Interviewer: What chemical problem does this site pose?

Designer: The target, a bacterial Ig-like domain-containing protein from Chloroflexota, presents strands and loops that mix greasy side chains with polar and acidic ones. A binder must cover the former while satisfying the latter. Every structure and outcome here is computed, not measured.

Interviewer: The target is: MPTATVTPVPTATPTPEPTPTSTPRSVTFNLALDFEGIGDESVVRSDTVLLRGRTTPDAIVSVNGVIIPVQADGTFELTLALDPGPNLIEIVASDLDGNSVSSSLAIISIPEDSP

The starting antibody Fv is: VH: QVQLQESGPGLVKPSETLSLTCTVSGGSISSSRYSWGWIRQPPGKGLEWIGSISSSGITKYNPSLKSRVTISVDTSKNQFSLKMNSMTAADTAVYYCARQELLISASSRNKWGYYFDYWGQGTLVTVSS VL: QSALTQPPSVSGAPGQRVAISCTGSSAINLDDVFVHWYQQLPRTAPKLLIYGDNRRPSGVPDRFSGSQSGTSASLVITGLQPEDEADYFCQSLDYDTVAIVFGTGTKVTVL

A model of the two together, with the target as the first chain:
Amino acid sequence: MPTATVTPVPTATPTPEPTPTSTPRSVTFNLALDFEGIGDESVVRSDTVLLRGRTTPDAIVSVNGVIIPVQADGTFELTLALDPGPNLIEIVASDLDGNSVSSSLAIISIPEDSP
Amino acid sequence: QVQLQESGPGLVKPSETLSLTCTVSGGSISSSRYSWGWIRQPPGKGLEWIGSISSSGITKYNPSLKSRVTISVDTSKNQFSLKMNSMTAADTAVYYCARQELLISASSRNKWGYYFDYWGQGTLVTVSS
Amino acid sequence: QSALTQPPSVSGAPGQRVAISCTGSSAINLDDVFVHWYQQLPRTAPKLLIYGDNRRPSGVPDRFSGSQSGTSASLVITGLQPEDEADYFCQSLDYDTVAIVFGTGTKVTVL
Repeated sequence: MPTATVTPVPTATPTPEPTPTSTPRSVTFNLALDFEGIGDESVVRSDTVLLRGRTTPDAIVSVNGVIIPVQADGTFELTLALDPGPNLIEIVASDLDGNSVSSSLAIISIPEDSP
Repeated sequence: QVQLQESGPGLVKPSETLSLTCTVSGGSISSSRYSWGWIRQPPGKGLEWIGSISSSGITKYNPSLKSRVTISVDTSKNQFSLKMNSMTAADTAVYYCARQELLISASSRNKWGYYFDYWGQGTLVTVSS
Repeated sequence: QSALTQPPSVSGAPGQRVAISCTGSSAINLDDVFVHWYQQLPRTAPKLLIYGDNRRPSGVPDRFSGSQSGTSASLVITGLQPEDEADYFCQSLDYDTVAIVFGTGTKVTVL
């Protein structure tokens, strides 16, 4: 629990000056979010679709505000329920430092019997 | 196709612990797509969710049963298991295992939920002296 | 007040329409979570009938349909057949606790 602001910021500074943290060189700038099989503006002929993706290991992923399971290697998959026509899906990957990356996908559903 | 099969004793004495195993075939228990649930049905009555476990071992339990239930997964055997302590006659039921899938709406509504798409055949557990 | 409530029974003649309601308590807002339906034929395991409020798995006839509005969901069977005589359960979840909840169950009788 980050309590009392881990940065209880003393003006009368006892301290190790945190100068090195001013330059971001962390893996958080490489926080990835990639998809396979479907992408933005994909057209599908069903009322569901399997979303497959990959993020940086240890990232937390949400889809339309719902946190989903992610494997240790950063891969994830889940079933999306679609309405006929365009569907907007917001995917957010975030790390424990509060950095995030997001994608918005529009998936078009034309549900019908298909050959 | 995925198939689930419950196994374990059909008779348990009062105050003892029930131990059941569900064997999954035709699919892998290790997939992050699915969770694995236990549901019970007393004779002539409705369905009651007991709890579920993810492939990584994260559990959720029915709050009314949580104090006496443990669910575990053994990925090497493609199995998951139920233990329920302090059994009473009220726990007499058919016990089912089932595969649980997450569904998320991709429309403007933020709807979601879990459903059970494959069920085992069920095993009757009777609690009697 | 945490249950999904269904009528204990409904009946209809072959070919008729029956509807089964599923009403959430104040703790379950069905606008935020999907409702699913299961058919349980005598002495068998439940079988997924409708998921995601209104979606049919492969193999389920289109005479079965689902809908949801507000605190209530409905399963409708049109063209009622003798083989539809079974118990039907709705199922959803408590959004805040992620506790899975089954409805009280409805027996459909074909007259």

Numbering runs sequentially along each chain; HC marks the heavy chain, LC the light, and other residues are the target's. Is HC A106Y an upgrade?

Designer: No, a large predicted downgrade. HC Ala106, in CDR-H3, sits against Asn87 and Ile89 and pairs its backbone with Ala81 and Leu88. Tyrosine leaves no reliable pose, probably because its ring cannot fit there.

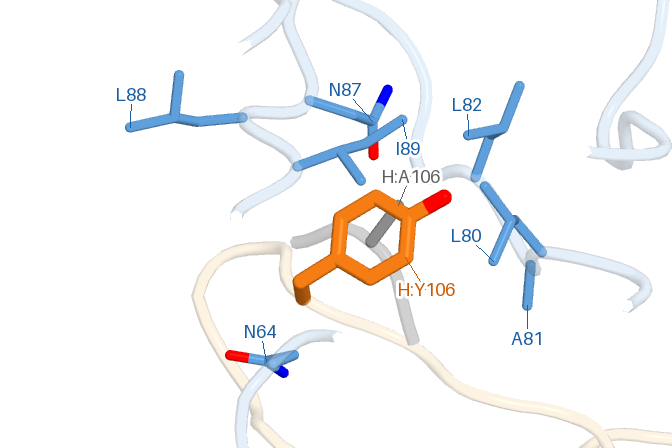
HC A106Y near Ala81, Asn87 and Ile89, with the old side chain gray, the new orange and target residues blue. These views use one predicted model apiece and draw its polar contacts as dashes; the text counts only contacts that most of the models share.

Interviewer: Is HC S30L with HC S107T bad news?

Designer: Yes, very bad news in the prediction. HC Ser30 in CDR-H1 grazes Gln71, and HC Ser107 in CDR-H3 hydrogen-bonds to Asp83. The variant's placement is uncertain, and neither mutation can be singled out.

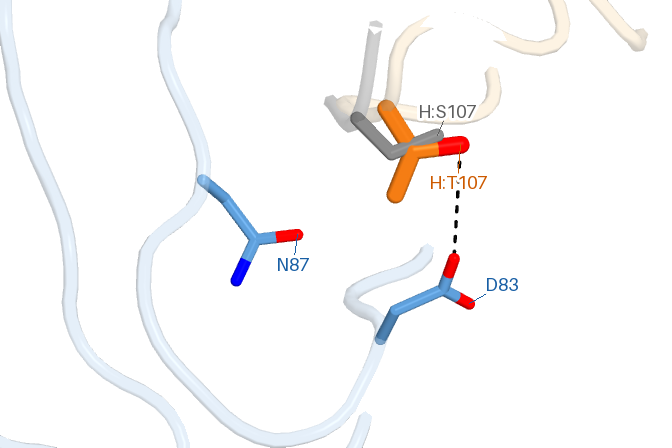
HC S107T beside Asp83 and Asn87.

Interviewer: Is HC R33T with HC S105G likely to harm binding?

Designer: Yes, a severe loss is predicted. HC Arg33 in CDR-H1 lies against Leu50 and Glu77 and hydrogen-bonds to Thr79; the HC Ser105 backbone, in CDR-H3, bonds to Asn64. No dependable pose remains. Threonine's shorter reach or glycine's flexibility could be responsible.

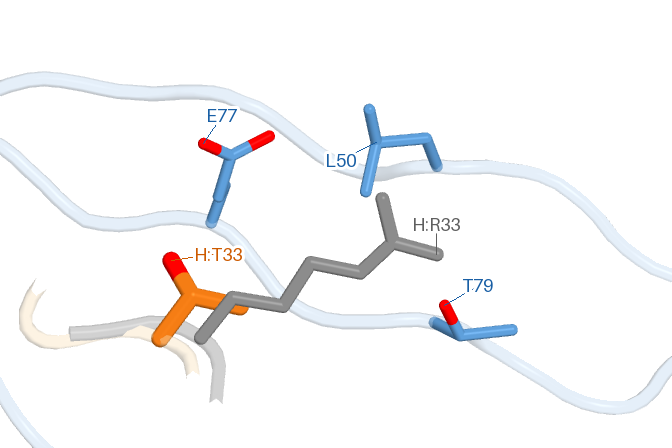
HC R33T with Leu50, Glu77 and Thr79.

Interviewer: Which binds more strongly, HC S107N or the running best?

Designer: Neither; the predictions look equivalent. The pose shifts, but asparagine, another small polar residue, keeps serine's contact and hydrogen bond with Asp83.

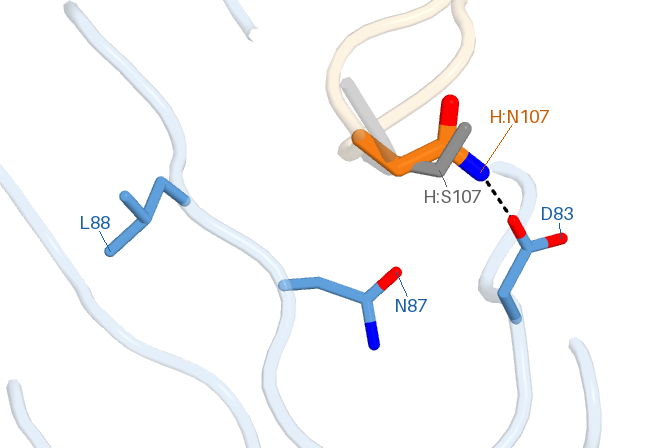
HC S107N near Asp83 and Asn87, with the old binder laid onto the new pose.

Interviewer: Is HC E101Y an upgrade?

Designer: No, a predicted downgrade. HC Glu101 in CDR-H3 hydrogen-bonds to Thr79, and with tyrosine the docking becomes doubtful. A bulky phenol presumably cannot replace that carboxylate.

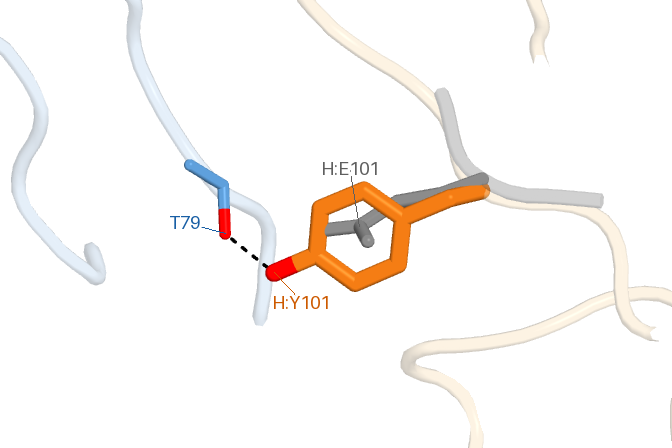
HC E101Y beside Thr79.

Interviewer: Is HC W112V with LC F34W bad news?

Designer: Neither good nor bad, as modelled. In CDR-H3, valine touches Val66 just as tryptophan does. In CDR-L1, the larger ring turns a glancing contact with Ala81 into a fuller one. HC Leu102 gains Leu78, but HC Ile104 loses its backbone bond to Thr79, so the changes may cancel.

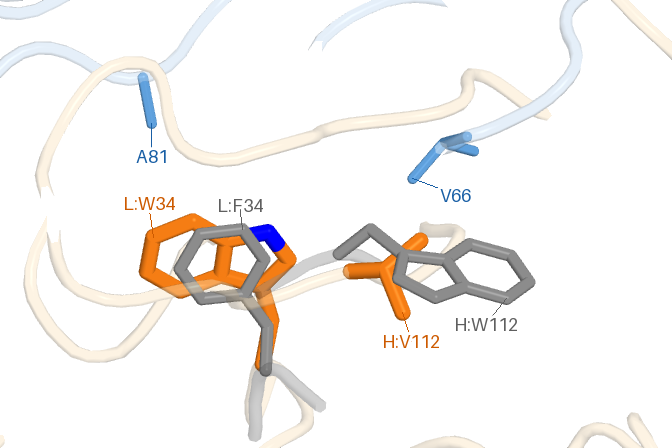
HC W112V and LC F34W with Val66 and Ala81.

Interviewer: Is HC I104V likely to be harmful?

Designer: No, a large benefit is predicted, and this becomes the running best. HC Ile104 in CDR-H3 nestles among Val63, Val66, Leu78 and Leu80, pairing its backbone with Thr79 and Ala81. Valine gives up only Val63. HC Arg33 gains a salt bridge to Glu77, while HC Ala106 trades its backbone bond with Leu88 for one with Asn64 and reaches Leu82. Losing a methyl group may let the loop settle better.

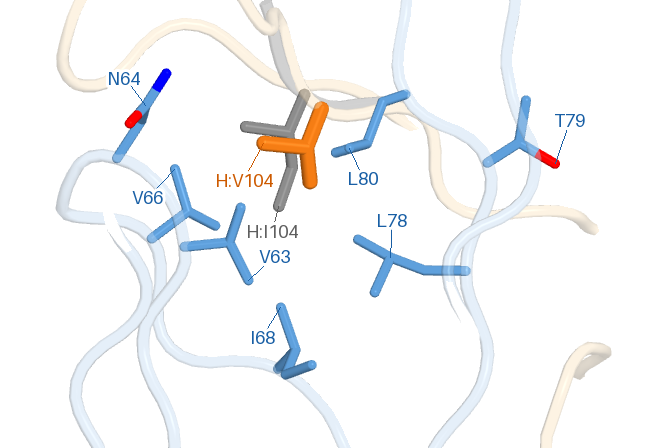
HC I104V among Val63, Val66, Leu78 and Leu80.

Interviewer: How does HC S32R with HC S105G rank against that?

Designer: The running best is predicted to bind far more strongly. HC Ser32 in CDR-H1 rests on Gln71; in the variant's different pose, arginine bonds to the backbone of the target's Ser104 instead. The glycine loses the Asn64 bond. Either mutation could drive the move.

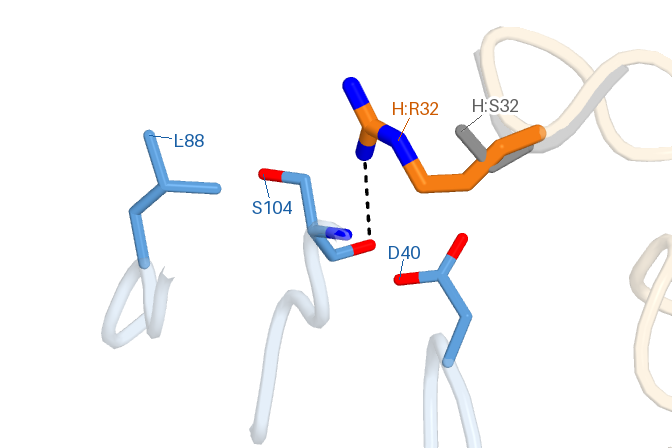
HC S32R near the target's Asp40, Leu88 and Ser104, with the old binder laid onto the new pose.

Interviewer: Is LC Y51W an upgrade?

Designer: No, a computed downgrade. This framework tyrosine now only brushes Thr48. Tryptophan presses closer, but the pose shifts: HC Ser55 gains a hydrogen bond to Gln71, while the HC Arg33 bridge to Glu77 and LC Arg55's packing against Asp47 disappear. The extra bulk seems to cost more than it earns.

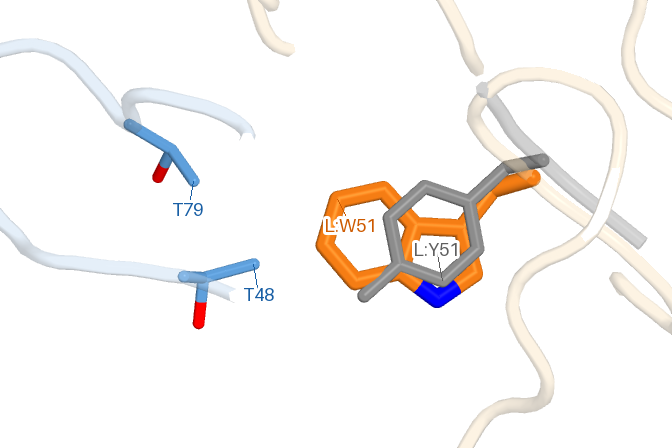
LC Y51W beside Thr48 and Thr79.

Interviewer: Is HC S32M with HC L103V bad news?

Designer: Yes, the prediction is much worse. HC Ser32 touches Gln71, and HC Leu103 in CDR-H3 covers Thr79 and Ala81. The variant cannot be placed reliably, so the contacts don't reveal which mutation matters.

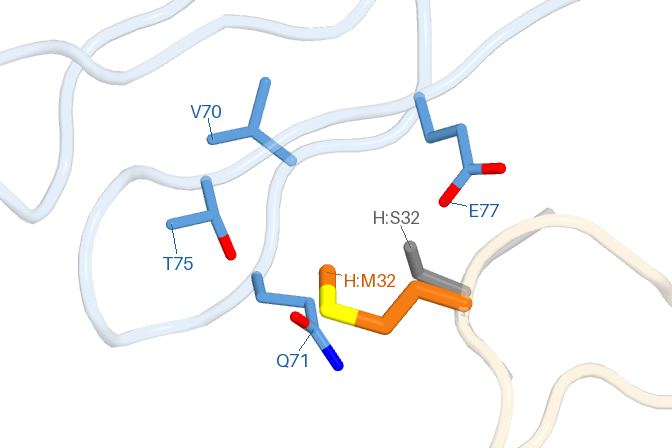
HC S32M near Gln71 and Glu77, with the variant laid onto the earlier pose.

Interviewer: Is HC A106F with HC S107K likely to be harmful?

Designer: Yes, very harmful by prediction. No trustworthy pose preserves alanine's fit against Leu82, Asn87 and Ile89 or serine's bond to Asp83. Lysine might seem suited to that acid, but phenylalanine probably crowds the site as tyrosine does, hiding lysine's own effect.

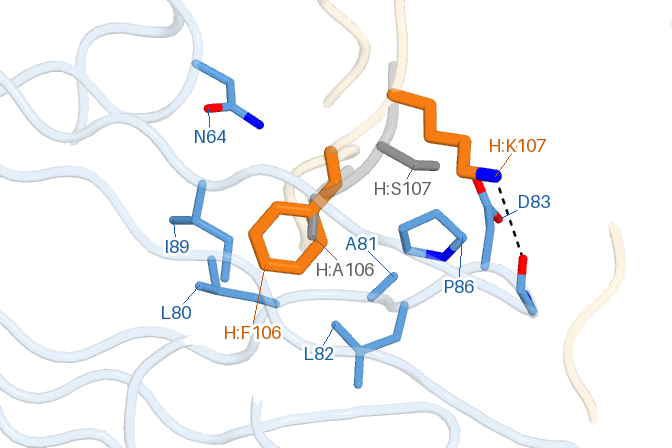
HC A106F and HC S107K near Leu82, Asp83 and Ile89.

Interviewer: Which is stronger, LC R55N or the running best?

Designer: The running best, computationally. LC Arg55 in CDR-L2 bonds to the backbones of Asp47 and Leu82, touches Ala81 and forms a salt bridge with Asp83. Asparagine makes no lasting contact and the binder sits differently, suggesting that length and positive charge matter.

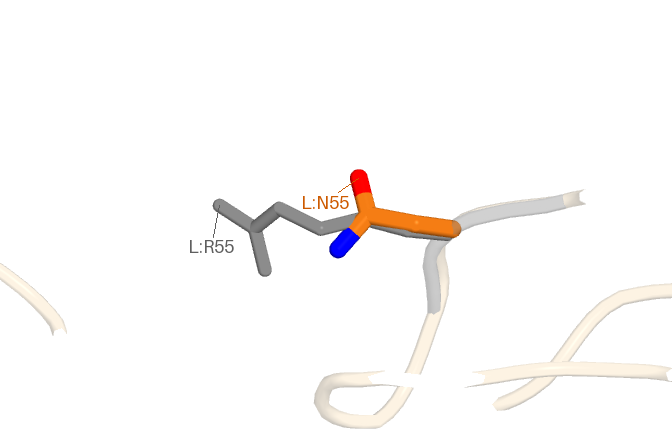
LC R55N, with the old binder laid onto the new pose and no target residue close enough to draw.

Interviewer: Is HC S107Y an upgrade?

Designer: Yes, a predicted upgrade, and it is carried forward. Tyrosine gives up serine's hydrogen bond to Asp83 but lies across Ala81, Leu82 and Asp83. LC Arg55 switches its salt bridge from Asp83 to Asp47, HC Arg33 loses its bridge to Glu77, and HC Ala106 leaves Leu82. The ring's broader coverage apparently outweighs those losses.

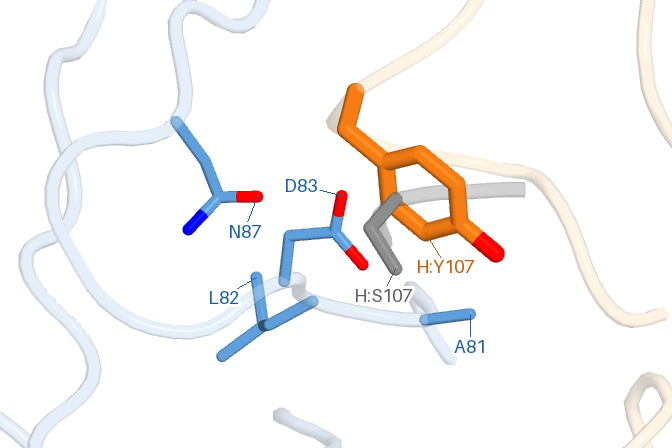
HC S107Y with Ala81, Leu82 and Asp83.

Interviewer: Is HC S105V bad news?

Designer: Yes, a steep predicted decline. The Asn64 bond disappears and the pose changes. Since that bond uses the backbone, branched valine may act by altering the loop's shape.

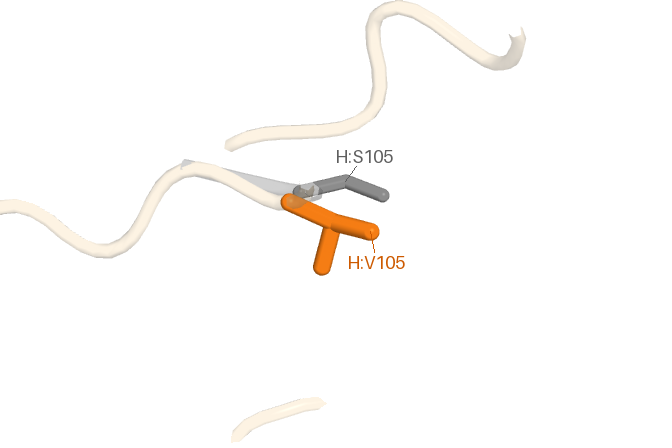
HC S105V, with the old binder laid onto the new pose and no target residue close enough to draw.

Interviewer: Is HC Y114W with LC F34V likely to be harmful?

Designer: Yes, predicted binding falls sharply, with no convincing pose. HC Tyr114 in CDR-H3 has no persistent target contact, while LC Phe34 touches Ala81. Losing that ring or disturbing the loop's support could explain it.

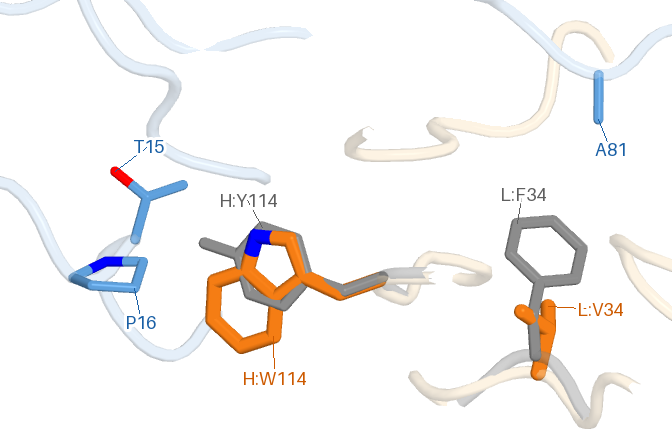
HC Y114W and LC F34V with Thr15, Pro16 and Ala81, the variant laid onto the earlier pose.

Interviewer: How does HC L103P with HC A106P rank?

Designer: Far below the running best in predicted binding, with the docking unresolved. HC Leu103 covers Thr79 and Ala81, and HC Ala106 pairs its backbone with Ala81. Proline lacks an amide hydrogen and restricts the chain, so either mutation could disrupt the strand-like pairing.

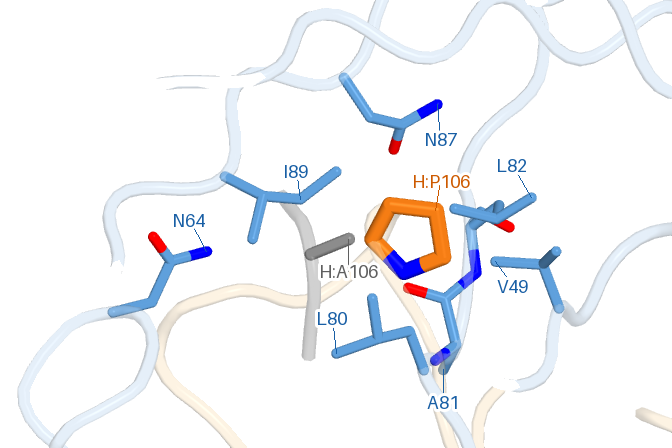
HC A106P near Ala81, Asn87 and Ile89, with the variant laid onto the earlier pose.

Interviewer: Is HC W112R with LC R55K an upgrade?

Designer: Yes, a predicted upgrade, and both are kept. Arginine still lies against Val66. Lysine retains the backbone bonds to Asp47 and Leu82 and adds contact with Thr48, though the Asp47 salt bridge goes. These contacts don't clearly explain the gain, and neither mutation can take sole credit.

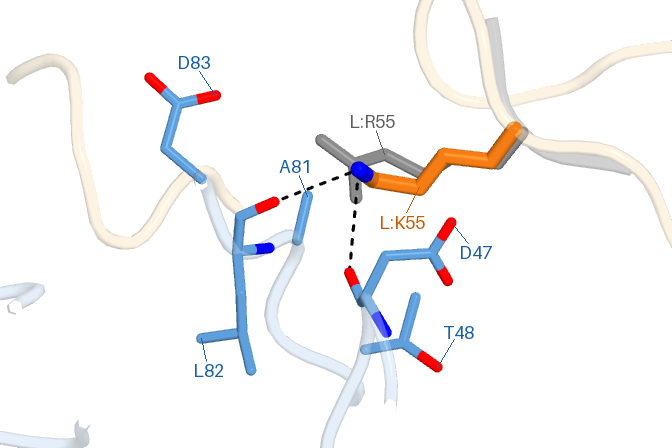
LC R55K with Asp47, Thr48, Ala81 and Leu82.

Interviewer: Which design is best overall?

Designer: The one combining HC I104V, HC S107Y, HC W112R and LC R55K. Its predicted binding is far better than the start's, and its modelled interface is confident: VH: QVQLQESGPGLVKPSETLSLTCTVSGGSISSSRYSWGWIRQPPGKGLEWIGSISSSGITKYNPSLKSRVTISVDTSKNQFSLKMNSMTAADTAVYYCARQELLVSAYSRNKRGYYFDYWGQGTLVTVSS VL: QSALTQPPSVSGAPGQRVAISCTGSSAINLDDVFVHWYQQLPRTAPKLLIYGDNKRPSGVPDRFSGSQSGTSASLVITGLQPEDEADYFCQSLDYDTVAIVFGTGTKVTVL

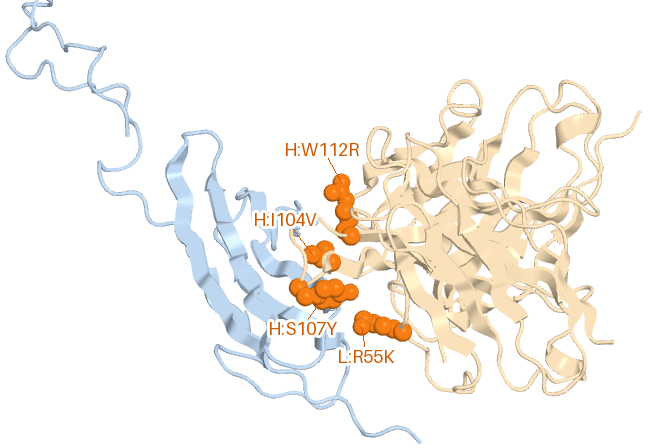
The whole final complex, with the target pale blue, the binder pale orange and changed side chains as orange spheres.

Interviewer: What does this target want from a binder?

Designer: The predictions favor a CDR-H3 that pairs its backbone with Thr79 and Ala81. That means a compact valine at HC 104 for the hydrophobic patch around Leu78 and Leu80, serine at HC 105 by Asn64, a small alanine at HC 106, and tyrosine at HC 107 across Ala81 to Asp83.

Around that core, they favor HC Glu101 bonding to Thr79 and a long, positive side chain at LC 55 reaching the Asp47 and Leu82 backbones. In the best design, HC Arg33 also bonds to Thr79, HC Arg109 forms a salt bridge with Glu90, and HC 112 covers Val66 without needing a ring.

They argue against aromatics at HC 101 and HC 106, valine at HC 105, tryptophan at LC 51 and asparagine at LC 55. Glycine at HC 105 and proline at HC 103 or HC 106 also look risky, though these appear only in paired mutations.